Nanobody designs against a UPF0033 domain-containing protein

The target was a UPF0033 domain-containing protein, possibly a single domain of it.

Target sequence: MTNPAEKPMNNHSGGTPSEDTSLDLSGVVCPINFVKTKLKLESLSSGQILRVVLDKGEPLRNVPRSIRQEGHAILYAEEHGEQGWLWIRKK

Starting nanobody: QLQLVESGGGLVQAGGSLRLSCTASGSAYAMGWFRQGPGKEREFVAYINLGDGSTYYADSVKGRFTISRDNAKNTLYLQMNSLKSEDTAVYYCAAFTGISFTRVVWGKGTRVTVSS

All structures and binding effects below, however plausible, were computed rather than measured.

The first design was Tyr47Trp + Ser100Asp + Arg103Met (numbered sequentially, not by an antibody scheme). Tyr47 had rested on target Pro31 and Ile32, while Ser100 grazed target Arg65 and Arg103 grazed target Phe34. If tested, the variant should come out behind the starting nanobody, which remained the working design. It could not be placed reliably on the target, so no contacts explained the loss.

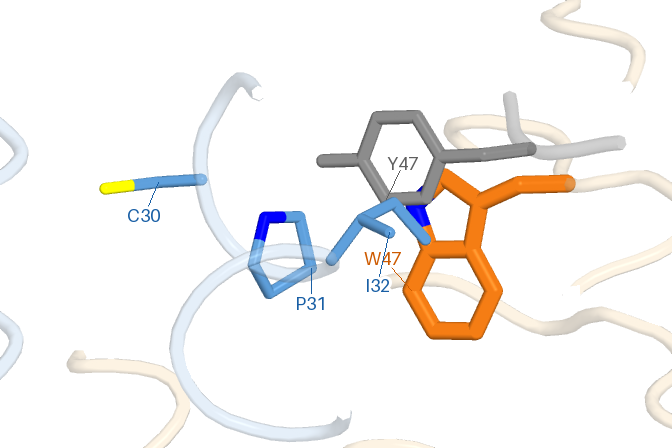
Tyr47Trp near target Pro31 and Ile32, with the old side chain gray, the new one orange and target residues blue. Only one of the repeated predictions is pictured each time, with dashes for its possible hydrogen bonds; some don't hold up in repeat predictions, and the text doesn't count them.

Tyr47Asn + Phe101Ala removed two rings that lay against target Pro31. Its predicted hold was neither firmer nor looser than the working design's, and it was not kept. Asn47 retained target Ile32, and Ala101 only brushed Pro31 and Phe34. New contacts elsewhere, including a backbone hydrogen bond between binder Thr102 and target Ser66, may have offset the lost packing.

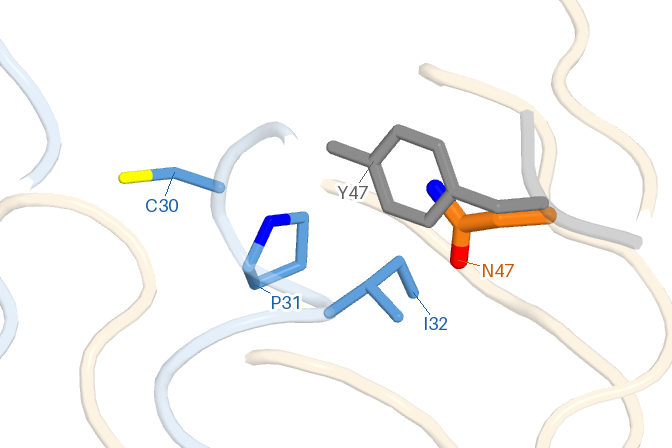
Tyr47Asn beside target Cys30, Pro31 and Ile32.

Phe96Glu + Ser100Trp replaced a ring seated on target Pro31 and Val35 and a serine at the edge of Arg65. The modelled interaction suffered, and the pair was dropped. No dependable complex emerged, though a charge would plausibly be costly against that nonpolar patch.

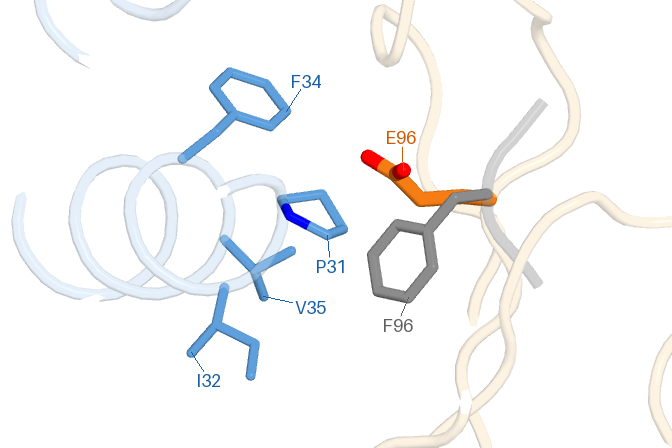
Phe96Glu among target Pro31, Ile32, Phe34 and Val35.

Thr102Leu + Arg103Trp altered a threonine touching target Ser66 and the arginine that grazed Phe34. It was expected to come out level with the working design and was set aside. Leu102 reached target Pro31, Phe34, Asn62 and Ser66, with a backbone hydrogen bond to the last, while Trp103 stayed peripheral. Why the wider contact brought no gain was unclear.

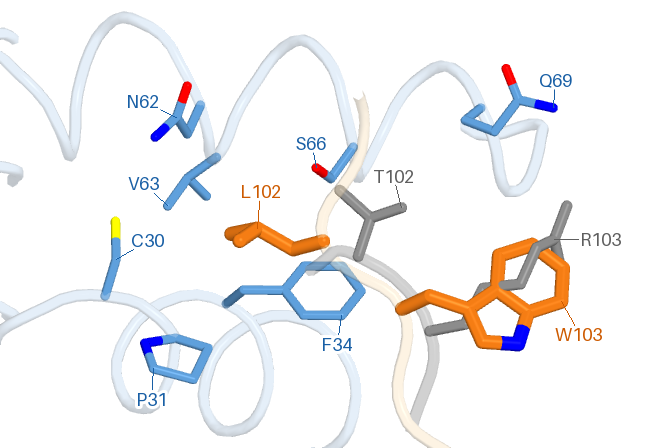
Thr102Leu + Arg103Trp with target Pro31, Phe34, Asn62 and Ser66.

Tyr47Asn + Thr102Pro changed the tyrosine on target Pro31 and Ile32 and the threonine on Ser66. The predicted hold was firmer, and this became the working design. Asn47 kept target Ile32, while Pro102 met Phe34 and Asn62 and formed a backbone hydrogen bond to Ser66. Binder Tyr29, Arg42 and Phe101 gained target Pro31, Leu39 and Arg65, respectively. Proline may have stiffened the loop in a useful shape, although its effect was not isolated.

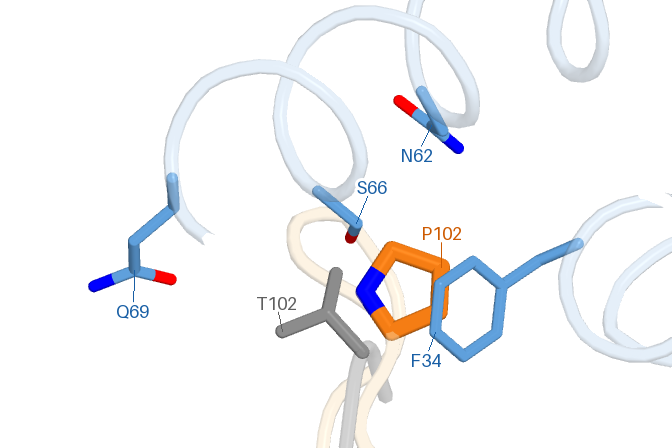
Thr102Pro with target Phe34, Asn62 and Ser66.

In Ser100Trp + Phe101Asp, the old serine had made a backbone hydrogen bond to target Arg65, and the phenylalanine had covered Arg65, Ser66 and Gln69. The computed interaction suffered badly, and neither change was kept. There was no reliable structure to inspect, but crowding at position 100 or lost packing at 101 could have contributed.

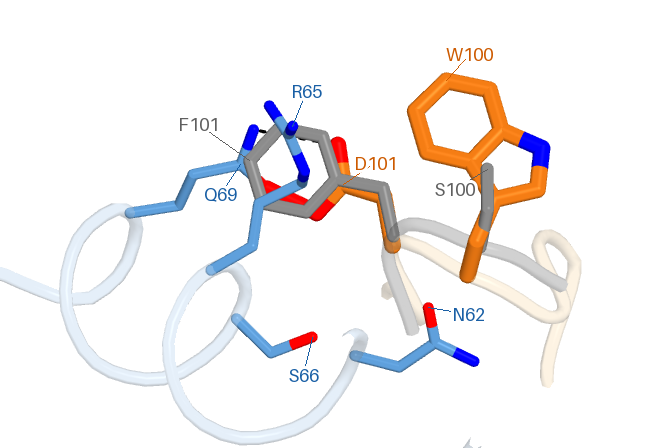
Ser100Trp + Phe101Asp near target Arg65, Ser66 and Gln69.

Tyr29Ile + Phe96Tyr changed two rings touching target Pro31, the second also touching Val35. In a test, it should fall far behind the working design, which was retained. Its placement was uncertain. The added hydroxyl at 96 may have suited the nonpolar surface poorly, or the ring at 29 may have been missed.

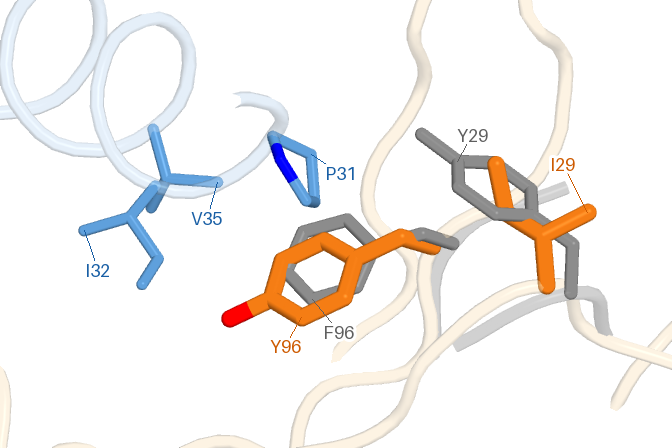
Tyr29Ile + Phe96Tyr with target Pro31, Ile32 and Val35.

Phe96Leu + Phe101Gly took one ring off target Pro31 and Val35 and another off Arg65, Ser66 and Gln69. The predicted hold was much looser, and the design was discarded. It had no convincing bound arrangement, perhaps because leucine covered less surface and glycine made the loop more flexible.

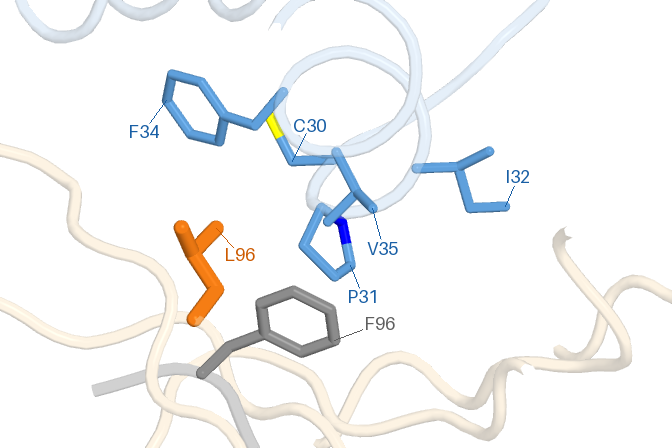
Phe96Leu among target Pro31, Phe34 and Val35.

Phe101Gly + Val104Thr removed the same ring from target Arg65, Ser66 and Gln69 and altered a valine nestled against Phe34, Val35 and Lys38. The modelled interaction suffered greatly, leaving the working design in place. No contacts could be trusted. Threonine resembles valine in shape, so its polarity or the glycine seemed a likelier cause than crowding.

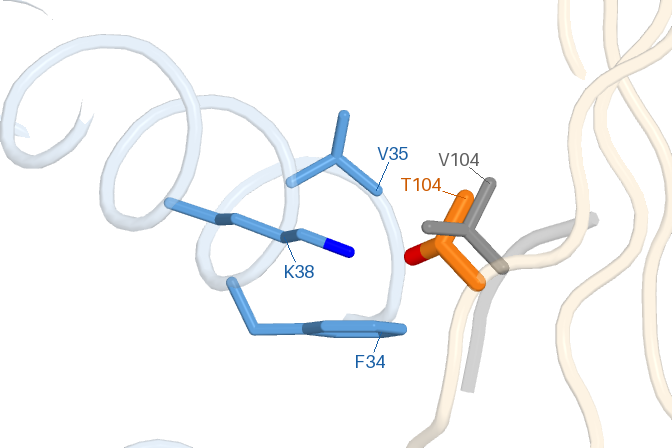
Val104Thr against target Phe34, Val35 and Lys38.

Tyr29Glu + Phe96Trp + Ser100Phe changed both rings on target Pro31 and the serine bonded to Arg65. It was predicted to trail the working design by a wide margin and was dropped. With no settled binding mode, the possible costs of charge at 29 and bulk at 96 and 100 could not be separated.

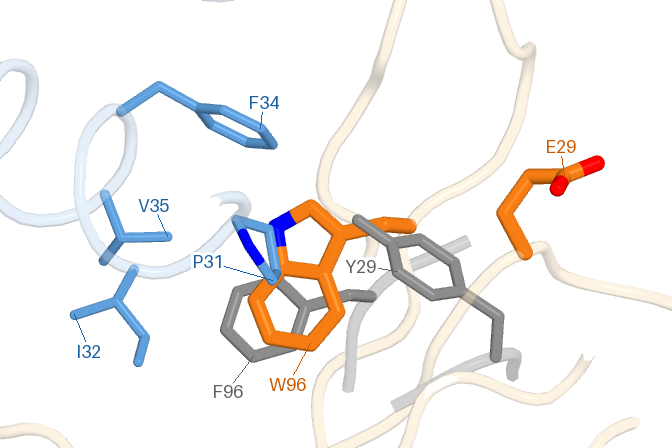
Tyr29Glu + Phe96Trp near target Pro31, Ile32 and Val35.

Tyr29Leu + Phe101Gly replaced the tyrosine on target Pro31 and the ring spanning Arg65, Ser66 and Gln69. Judged against the working design, its computed hold was far looser, and it was not kept. It lacked a reliable placement even with binder Phe96 intact, which again cast suspicion on the glycine.

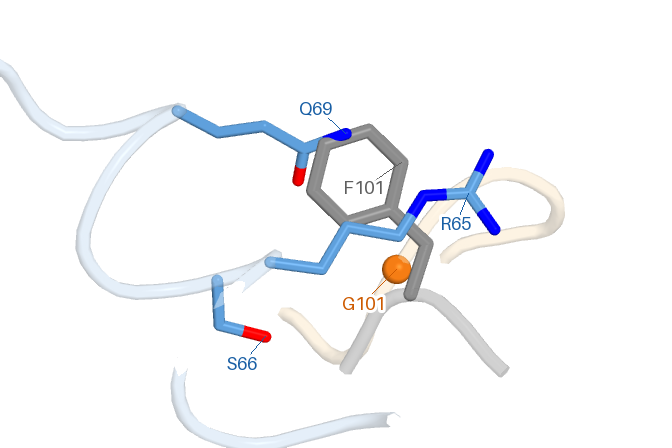
Phe101Gly beside target Arg65, Ser66 and Gln69.

Asn47Tyr + Arg103Asp changed the asparagine on target Ile32 and an arginine that by now hydrogen-bonded to Gln69. The predicted interaction suffered, so both old residues stayed. Tyr47 regained target Pro31, but Asp103 sat near target Glu70, and binder Val104 lost target Phe34. Repulsion between the acids, along with the missing hydrogen bond, probably outweighed the recovered packing.

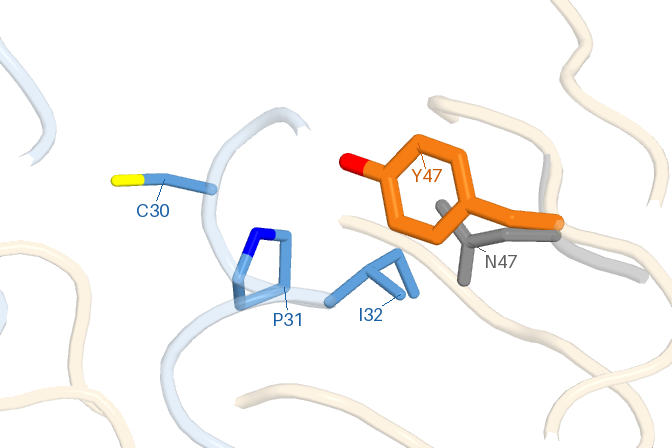
Asn47Tyr beside target Cys30, Pro31 and Ile32.

Phe96Asn + Phe101Gly exchanged the rings lying on target Pro31 and Val35 and on Arg65, Ser66 and Gln69. If tested, it should finish far behind the working design, and it went no further. No trustworthy complex was found, consistent with the loss of nonpolar contact at both patches.

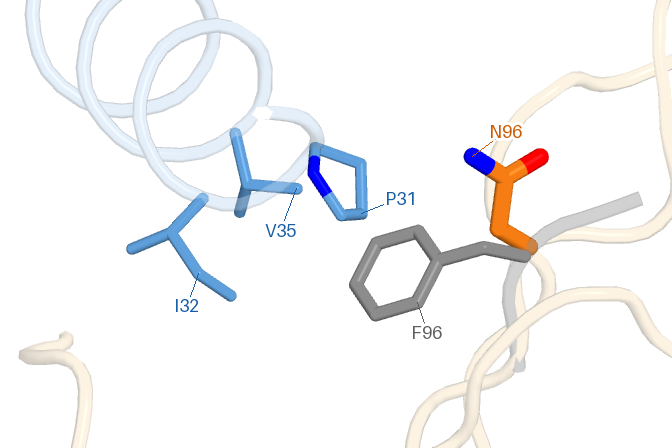
Phe96Asn, overlaid on the earlier design's pose, near target Pro31, Ile32 and Val35.

Gly51Arg + Phe101Leu changed a glycine with no lasting target contact and the ring on target Arg65, Ser66 and Gln69. The modelled hold was firmer, and both changes entered the working design. Leu101 kept target Arg65 and Gln69, while Arg51 found no steady partner. Binder Ala30 gained target Pro31, and binder Arg103 lost its bond to Gln69. These shifts did not clearly explain the gain.

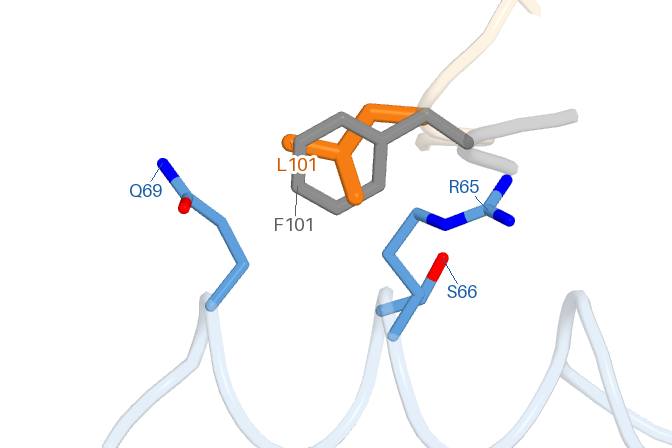
Phe101Leu against target Arg65, Ser66 and Gln69.

Phe96Met + Leu101Ala + Val104Phe altered two residues that shared target Val35, along with the leucine on Arg65 and Gln69. The computed interaction suffered heavily, and the changes were dropped. The binder could not be positioned with confidence. A ring may have been too large for the valine's site, or flexible methionine a poor substitute at 96.

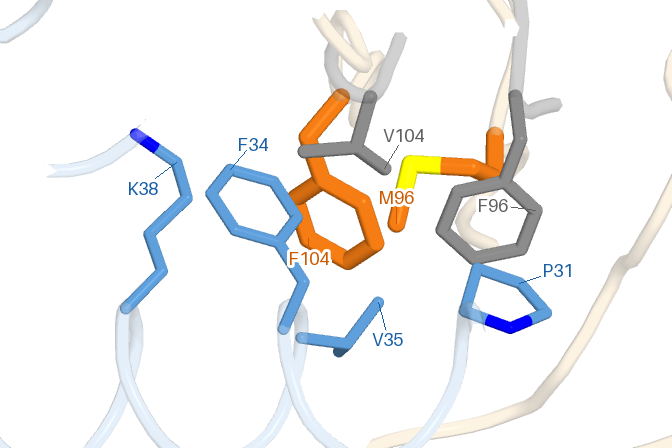
Phe96Met + Val104Phe with target Pro31, Phe34, Val35 and Lys38.

Ala30His + Leu101Ala changed the alanine on target Pro31 and the leucine on Arg65 and Gln69. It was expected to come out ahead and became the working design. His30 stayed on target Pro31, which binder Pro102 now also reached. Ala101 touched target Arg65 and made a backbone hydrogen bond to Gln69, although binder Ser100 lost its bond to Arg65. The smaller side chain may have let the backbone settle closer.

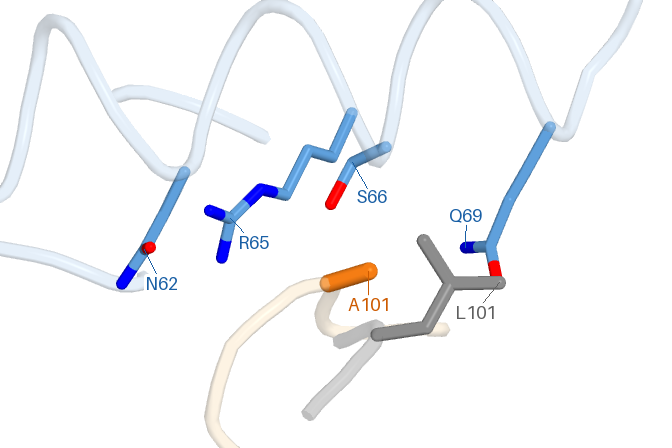
Leu101Ala near target Asn62, Arg65, Ser66 and Gln69.

His30Ala + Tyr56Ile + Ser100Glu replaced the histidine on target Pro31, a tyrosine on Val29 and Ile32, and a serine now only skimming Asn62 and Arg65. The predicted hold was firmer, and all three changes were carried forward. Ala30 had no steady contact, and Ile56 kept only target Ile32. Glu100 formed a salt bridge and a backbone hydrogen bond with target Arg65, and binder Pro102 picked up target Phe34. The charge pair was a plausible source of the gain, though the shorter aspartate had appeared at 100 in an unfavorable combination earlier.

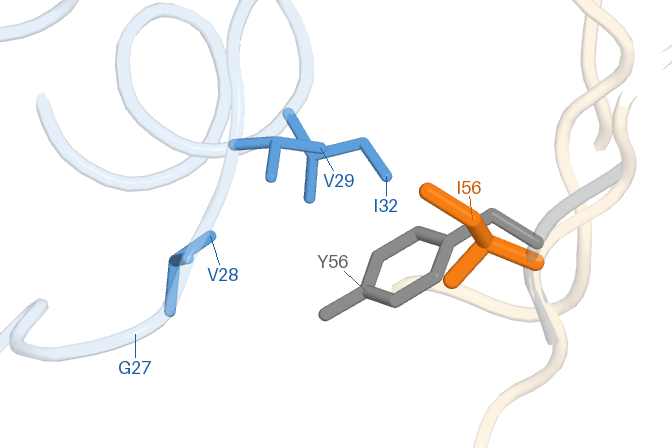
Tyr56Ile near target Val29 and Ile32.

Ala101Ile + Val104Leu enlarged the alanine engaging target Arg65 and Gln69 and the valine on Phe34, Val35 and Lys38. The modelled interaction suffered severely, and neither change was kept. Leu104 held the same partners, but Ile101 merely rested on target Gln69. Binder Glu100 lost its salt bridge, Ile99 its backbone hydrogen bond to target Asn62, and Pro102 its contact with target Pro31. The added bulk probably displaced the loop.

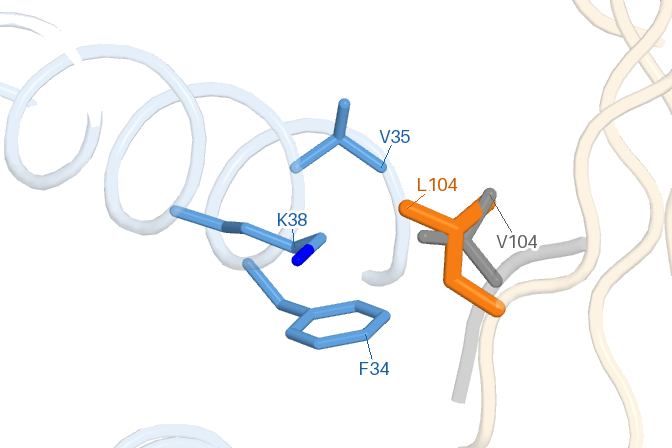
Val104Leu against target Phe34, Val35 and Lys38.

The best design overall was Tyr47Asn + Gly51Arg + Tyr56Ile + Ser100Glu + Phe101Ala + Thr102Pro. It was predicted to bind far better than the starting nanobody, with a confidently modelled interface.

Final sequence: QLQLVESGGGLVQAGGSLRLSCTASGSAYAMGWFRQGPGKEREFVANINLRDGSTIYADSVKGRFTISRDNAKNTLYLQMNSLKSEDTAVYYCAAFTGIEAPRVVWGKGTRVTVSS

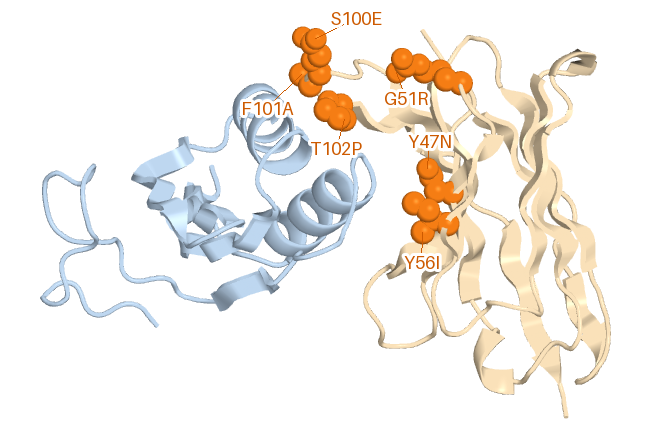
The final complex, with the target pale blue, the binder pale orange and side chains that differ from the start as orange spheres.

The predictions favored nonpolar cover for target Pro31, Ile32, Phe34 and Val35, supplied by binder Phe34, Phe44, Ile56, Phe96, Val104 and Trp106. Binder Asn47 sufficed against target Ile32, and binder Arg42 lay on target Leu39. Phenylalanine at 96 and a compact valine at 104 looked safest, since every design replacing either fared worse, though always alongside other changes.

Along the target helix bearing Asn62, Arg65, Ser66 and Gln69, the predictions favored backbone hydrogen bonds from binder residues 99 to 102, with glutamate at 100 to pair with Arg65, alanine at 101 and proline at 102. Phenylalanine and leucine were also accommodated at 101. On the evidence of combined changes, they disfavored aromatic residues at 100, glycine, aspartate or isoleucine at 101, and an acid at 103 near target Glu70.